# Fitting a nanobody to a mixed surface on CEMIP

A surface that sets nonpolar side chains beside charged ones poses a double problem. A binder must shield the greasy groups from water while leaving each charge either solvated or paired. The site considered here, on a segment of CEMIP (UniProt Q8WUJ3), combined aromatic and aliphatic residues with several arginines.

Target sequence: NDFAYIEVDGKKYPSSEDGIQVVVIDGNQGRVVSHTSFRNSILQGIPWQLFNYVATIPDNSIVLMASKGRYVSRGPWTRVLEKLGADRGLKLKEQMAFVGFKGSFRPIWVTLDTEDHKAKIFQVVPIPVVKKKKL

Starting nanobody (VHH): QVQLVESGGGLVQPGGSLRLSCAASGFTFSDHDMNWVRQAPGKGPEWIAHIYDSGDTHRDDSTKGRFTISRDNAKNTLYLQMTSLKPEDTALYYCARGWSEKSYHDVRGPGTQVTVSS

Folding the sequences together gives this model.
Amino acid sequence: NDFAYIEVDGKKYPSSEDGIQVVVIDGNQGRVVSHTSFRNSILQGIPWQLFNYVATIPDNSIVLMASKGRYVSRGPWTRVLEKLGADRGLKLKEQMAFVGFKGSFRPIWVTLDTEDHKAKIFQVVPIPVVKKKKL
Amino acid sequence: QVQLVESGGGLVQPGGSLRLSCAASGFTFSDHDMNWVRQAPGKGPEWIAHIYDSGDTHRDDSTKGRFTISRDNAKNTLYLQMTSLKPEDTALYYCARGWSEKSYHDVRGPGTQVTVSS
């Protein structure tokens, strides 16, 4: 099933395109401030659009990412996951879900789930809202 | 002026080896990830290998371990060691600057031609 979504405090953010989707949450207030997707044509090369987008995310932001359908699971774009707190050198499988953080430290709740069939994360983030990320 | 300049390409027989170099100037080389990309005539660009600012590496398995990326931050130079070359490796090879917290510009060199022919 190619259905994928991100859910934050009961509100779903569905994906319509194969690739990855990104939801940004202000870590001070817990409010969703952005929902963006990056289709495979952007991910295949050196994805300056994604790099620039991530560079503009304010510090102290919670960043949720999820794969949709058959996404590009390799290449330079995956560096973004490491910059948001993922372990270096992780091999992504056919599906991924990720809860990350833009900032100078790595919170203990930063989490990556990657599986061949379904990836999902259920996460409570202790600053000020309960966060859920599902694939 | 921010610049990347490749060298080391040329004509080589199948089974041969080449070492490509990419000289960087005009920016702090050690702050950036770096990449090698190739483009064969009539085809789109193909990512070959990535190296972290620390020197750790990732490469595309399509080369089956025949290509090795490395860097020398003291010399501001990126390298690609190519072995067991095949005719399908014929392409323009260029280096490209990767992720950095402060870089908002795509920077790549003009490339160096590698031709593998018997």
């Amino acid at each position: 099933n190619d259905f994928a979504y991100i859910e934050v405090d009961g509100k779903k953010y569905p994906s319509s395109e194969d690739g990855i989707q990104v939801v940004v949450i202000d870590g001070n207030q817990g409010r969703v401030v952005s929902h963006t997707s990056f289709r495979n044509s952007i991910l295949q090369g050196i994805p300056w659009q994604l790099f620039n987008y991530v560079a503009t995310i304010p510090d102290n932001s919670i960043v949720l990412m999820a794969s949709k359908g058959r996404y590009v699971s390799r290449g330079p774009w995956t560096r973004v996951l490491e910059k948001l707190g993922a372990d270096r050198g992780l091999k992504l499988k056919e599906q991924m879900a990720f809860v990350g953080f833009k900032g100078s430290f790595r919170p203990i709740w930063v989490t990556l789930d990657t599986e061949d069939h379904k990836a999902k994360i259920f996460q409570v983030v202790p600053i000020p809202v309960v966060k859920k990320k599902k694939l | 002026q921010v610049q990347l300049v490749e060298s080391g390409g040329g004509l080589v027989q199948p089974g041969g080896s080449l070492r490509l170099s990419c000289a960087a100037s005009g920016f702090t080389f050690s702050d950036h990830d770096m990449n090698w990309v190739r483009q064969a005539p009539g085809k789109g660009p193909e990512w070959i290998a990535h190296i972290y600012d620390s020197g750790d590496t990732h490469r595309d398995d399509s080369t089956k371990g025949r290509f090795t990326i490395s860097r020398d931050n003291a010399k501001n130079t990126l390298y690609l060691q190519m072995t067991s070359l095949k005719p399908e490796d014929t392409a323009l090879y260029y280096c490209a600057r990767g992720w950095s917290e402060k870089s908002y510009h795509d920077v790549r060199g003009p490339g160096t031609q590698v031709t593998v022919s018997s």

Structures and binding effects alike were predicted by computation, and none was measured. Numbering runs sequentially along each chain, without an antibody scheme.

At the start, the binder's framework covered target Ile46, Gly75 and Pro76. Aspartates in its CDR1 and CDR2 loops paired with target Arg79 and Arg88, while Trp99 in CDR3 lay against target Phe51, Val54, Arg79 and Lys83. Each variant made one swap in the incumbent, the best binder so far.

## 1. Tyr52 to Glu

Once Tyr52 to Glu was introduced, the predicted interaction persisted essentially unaltered. This CDR2 tyrosine had rested against target Arg79, Glu82 and Arg88 and hydrogen-bonded to Glu82. Attraction between glutamate and the arginines may have offset the lost ring, but the variant could not be placed reliably enough to tell. The starting design remained the incumbent.

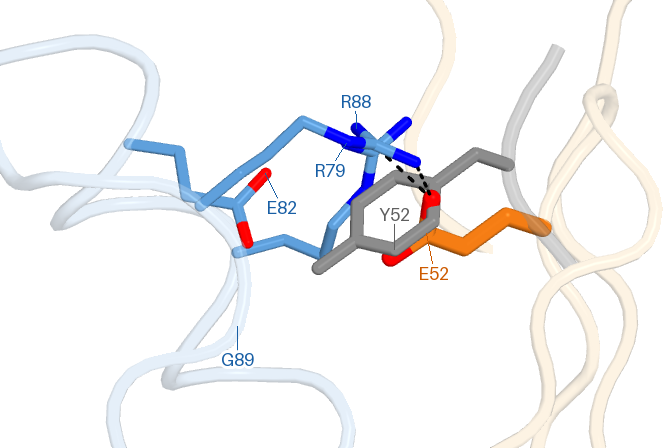
Tyr52 to Glu, with the old side chain gray, the new one orange, and target Arg79, Glu82, Arg88 and Gly89 blue. Here and below, any dashes link polar atoms that lie close in one sampled model; the discussion ignores those that don't recur across predictions.

## 2. Asn35 to Gly

What Asn35 to Gly did to modelled binding was weaken it. In CDR1, Asn35 had touched target Ile46. Glycine removes the side chain and loosens the backbone, and either could have mattered, although the variant's geometry was too uncertain to interpret. The swap was dropped.

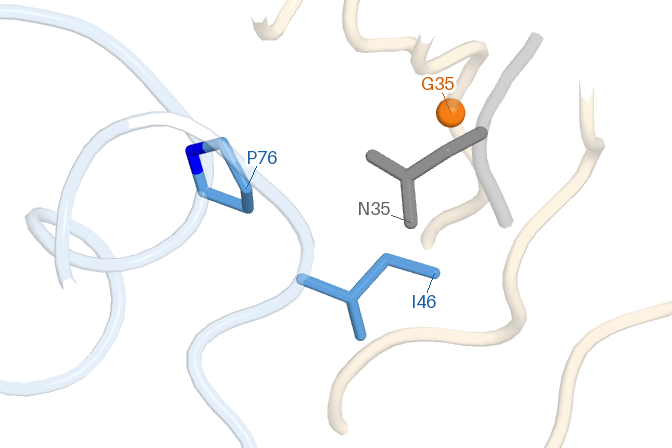
Asn35 to Gly beside target Ile46 and Pro76.

## 3. Asn35 to Ile

Applied to this binder, Asn35 to Ile was predicted to be highly beneficial. Where asparagine had met target Ile46, isoleucine settled against target Pro76, and its hydrocarbon plausibly suited the nonpolar proline ring.

Binder His50 also reached that proline, and binder Arg97 and Arg108 engaged target Trp48, although the salt bridge from binder Asp60 to target Arg74 was lost. This variant became the incumbent.

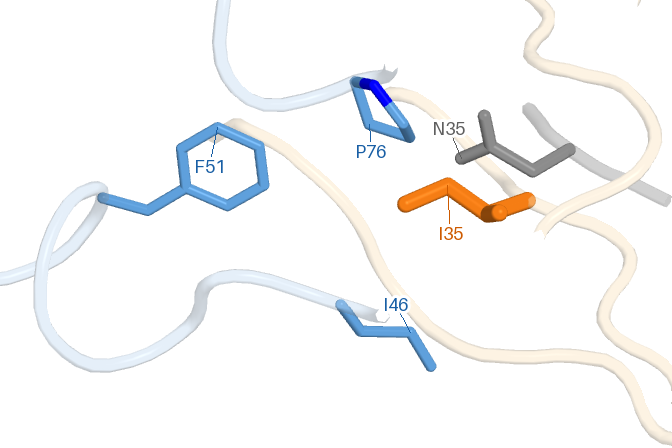
Asn35 to Ile with target Ile46, Phe51 and Pro76.

## 4. Tyr104 to Val

The Tyr104 to Val variant was predicted, with some doubt, to bind less avidly than the incumbent. The CDR3 tyrosine had lain against target Trp48 and Phe51, with a backbone hydrogen bond to Asn52. Valine touched Phe51 and Asn52 but missed Trp48, as binder Arg97 and Arg108 now did too. Despite new contacts elsewhere, uncovering that tryptophan may have been costly. Tyr104 stayed.

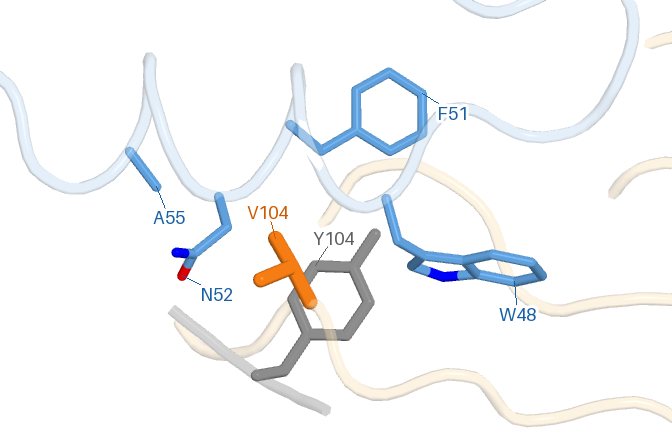
Tyr104 to Val near target Trp48, Phe51, Asn52 and Ala55.

## 5. His58 to Asn

Once His58 to Asn was introduced, the computed interaction probably weakened. Neither residue at this CDR2 position held a persistent contact with the target. Elsewhere, binder Arg97 traded its backbone hydrogen bond to target Trp48 for simple packing, and binder Arg108 let go of that ring, so any cost seemed indirect. The incumbent stood.

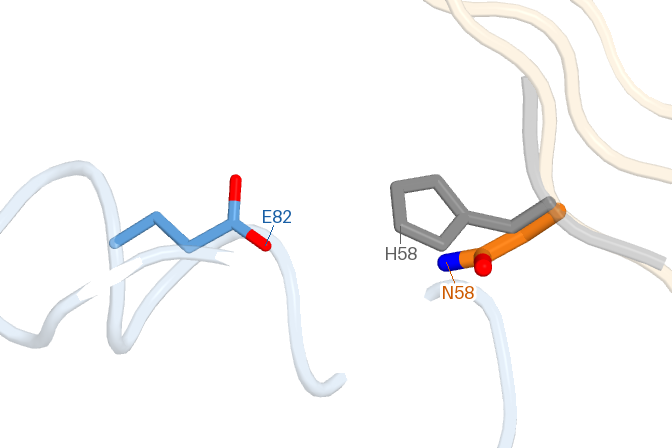
His58 to Asn, shown with target Glu82.

## 6. His58 to Ile

The effect of His58 to Ile was to weaken predicted binding. Like histidine, isoleucine found no lasting partner. Although some contacts formed elsewhere, binder Val37, His50 and Asp61 lost their respective interactions with target Ile46, Pro76 and Arg74. Branching close to the backbone may have disturbed neighbouring residues, and the swap was not kept.

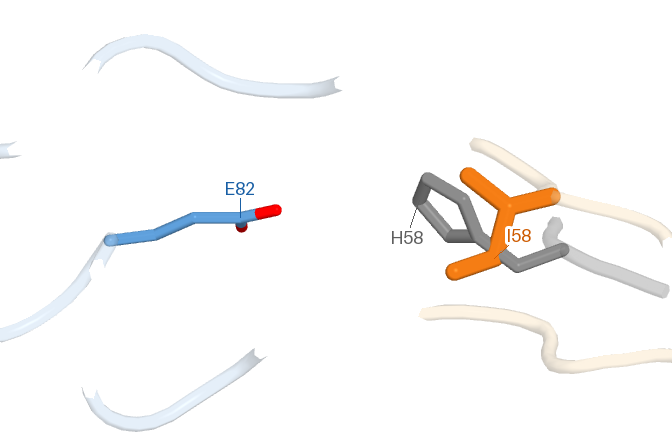
His58 to Ile, shown with target Glu82.

## 7. His58 to Met

His58 to Met was predicted to benefit binding. Methionine grazed target Gly75 and Thr78, so its long, flexible chain perhaps reached a surface that histidine, asparagine and isoleucine had not.

Such light contact hardly explained the whole gain. Binder Asp60 also regained its salt bridge to target Arg74, and binder Asp106 hydrogen-bonded to target Trp48 as the binder's Arg97 and Arg108 released it. The new incumbent carried Ile35 and Met58.

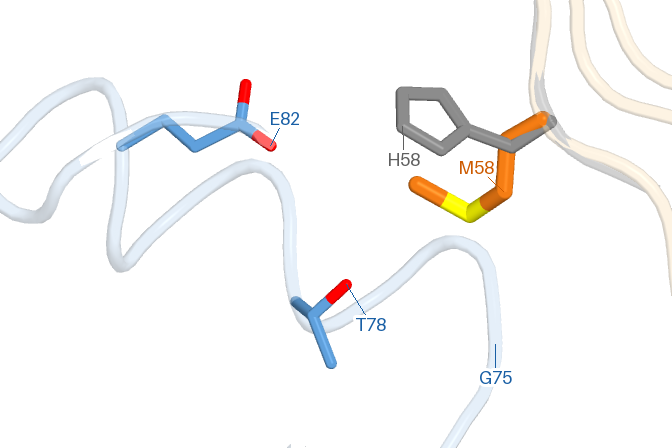
His58 to Met with target Gly75, Thr78 and Glu82.

## 8. His50 to Phe

The His50 to Phe variant was expected to bind far less avidly than the incumbent. In CDR2, histidine had brushed target Pro76 and Arg79, whereas phenylalanine pressed on Pro76 alone. Salt bridges from binder Asp53 and Asp60 to target Arg79 and Arg74 disappeared, while the framework gained contacts with target Gln44 and Gly45. A wholly nonpolar ring may have suited the nearby charges poorly and shifted the binder. His50 stayed.

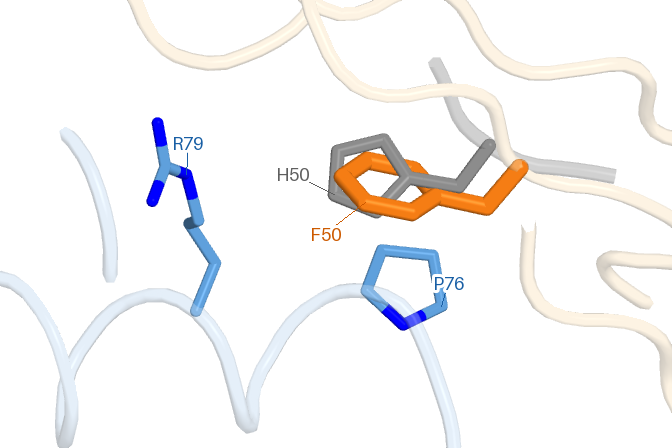
His50 to Phe beside target Pro76 and Arg79.

## 9. Asp106 to Met

Once Asp106 to Met was introduced, the modelled interaction weakened. The CDR3 aspartate had both touched target Trp48 and hydrogen-bonded to it. Methionine kept only the packing, and binder Tyr104 lost contact with the same tryptophan. A carboxylate is a good acceptor for an indole NH, which may explain why extra hydrocarbon was a poor substitute. Asp106 was retained.

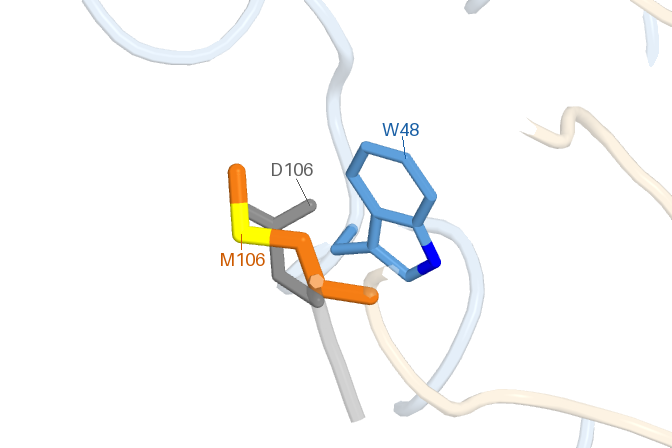
Asp106 to Met next to target Trp48.

## 10. Gly98 to Ala

What Gly98 to Ala did to predicted binding was weaken it sharply. Both residues only skimmed target Phe51, so that contact offered no explanation. However, binder Ala96 left target Ile46, and binder Asp53 and Asp60 lost their salt bridges. CDR3 may have needed a backbone shape or a tight fit that glycine allowed, and Gly98 was kept.

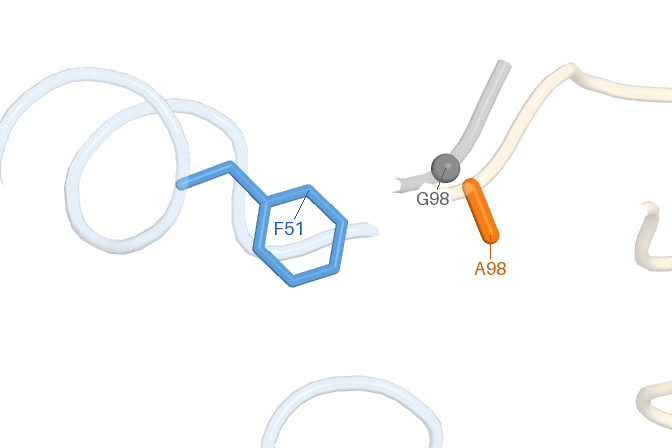
Gly98 to Ala near target Phe51.

## 11. His50 to Tyr

Applied to the incumbent, His50 to Tyr was predicted to be beneficial. Tyrosine turned histidine's glancing contacts with target Pro76 and Arg79 into full packing on both. Phenylalanine had engaged only the proline, which suggested that the hydroxyl made the ring a better neighbour for arginine, though no hydrogen bond from it was identified.

The salt bridge from binder Asp53 to target Arg79 vanished with both rings, so its loss alone could not explain the phenylalanine result. Tyr50 joined Ile35 and Met58 in the incumbent.

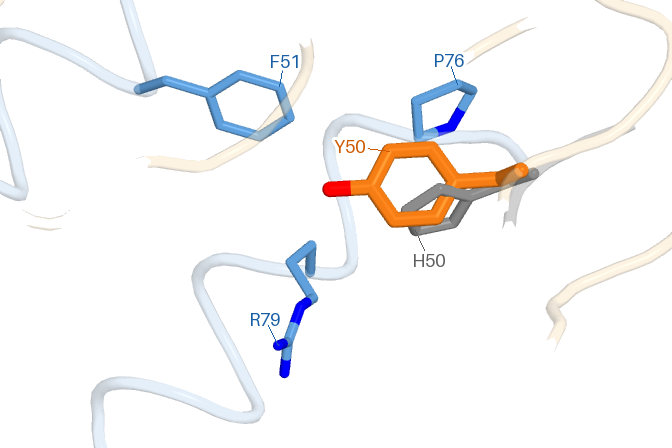
His50 to Tyr with target Phe51, Pro76 and Arg79.

## 12. Lys102 to His

The Lys102 to His variant was expected to bind about as well as the incumbent. Either CDR3 side chain made only marginal contact with target Asn52 and Ala55, as might be expected at a tolerant edge. A new contact between binder Tyr94 and target Ile46 brought no clear advantage, and Lys102 remained.

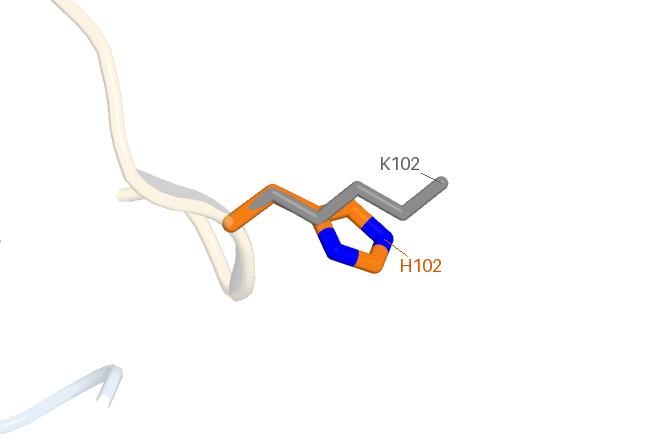
Lys102 to His, with no target residue close enough to be drawn.

## 13. Asp106 to Phe

Once Asp106 to Phe was introduced, the computed interaction weakened. Phenylalanine lay against target Ile46 and Trp48 but gave up the hydrogen bond to Trp48. Binder Glu101 also lost its salt bridge to target Lys83, and binder Tyr104 its backbone hydrogen bond to target Asn52. As with methionine, nonpolar contact apparently could not repay the lost polar pairing. The incumbent was unchanged.

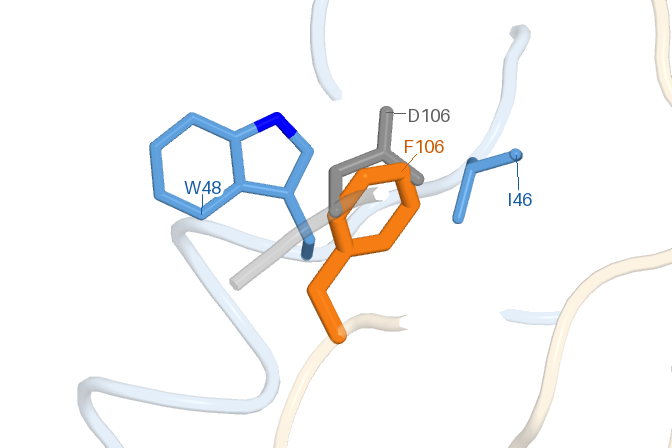
Asp106 to Phe beside target Ile46 and Trp48.

## 14. Tyr52 to Trp

The effect of Tyr52 to Trp was to weaken modelled binding. Tryptophan preserved the packing on target Arg79, Glu82 and Arg88 and the hydrogen bond to Glu82, and further contacts appeared elsewhere. The contacts therefore did not account for the decline. Since the smaller glutamate had been tolerated, excess bulk was one possible cause. Tyr52 stayed.

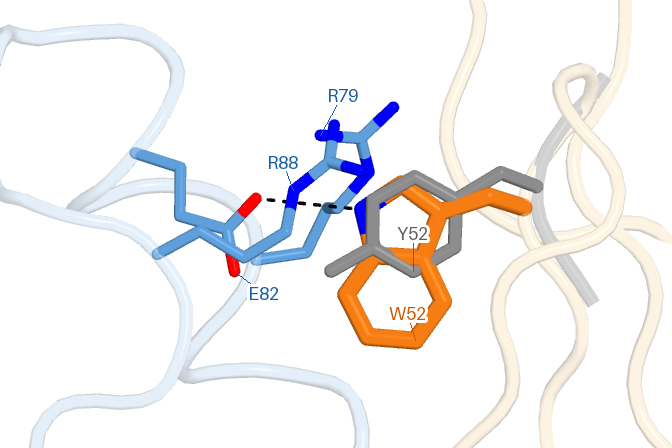
Tyr52 to Trp with target Arg79, Glu82 and Arg88.

## What this target wanted from a binder

The best design was variant 11, which combined Asn35 to Ile, His58 to Met and His50 to Tyr. It was predicted to bind far better than the start, with moderate confidence in its modelled interface.

Final sequence: QVQLVESGGGLVQPGGSLRLSCAASGFTFSDHDMIWVRQAPGKGPEWIAYIYDSGDTMRDDSTKGRFTISRDNAKNTLYLQMTSLKPEDTALYYCARGWSEKSYHDVRGPGTQVTVSS

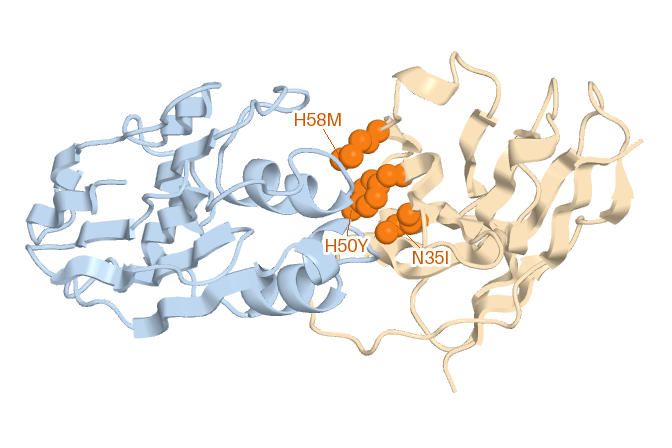
The final complex, with the target pale blue, the binder pale orange, and side chains that differ from the start as orange spheres.

The predictions favored a nonpolar core. Binder Ile35, Trp47 and Tyr50 gathered around target Pro76, binder Val37 and Ala96 covered target Ile46, and binder Trp99 spanned the helices bearing target Phe51 and Arg79. Around them, binder Asp33, Asp56, Asp60 and Glu101 paired with target Arg79, Arg88, Arg74 and Lys83, respectively. Of these binder positions, only 35 and 50 were tested by swaps.

Among the side chains tried, the predictions favored a branched hydrophobe at 35, a hydroxyl-bearing ring at 50 and flexible methionine at 58. They also favored keeping glycine at 98 and facing target Trp48 with a hydrogen-bonding aspartate at 106 and, less certainly, tyrosine at 104. Position 52 accepted tyrosine or glutamate, and 102 accepted lysine or histidine.

The predictions argued most strongly against phenylalanine at 50 and alanine at 98. They also disfavored glycine at 35, tryptophan at 52, isoleucine and probably asparagine at 58, and trading the hydrogen bond at 106 for hydrophobic bulk.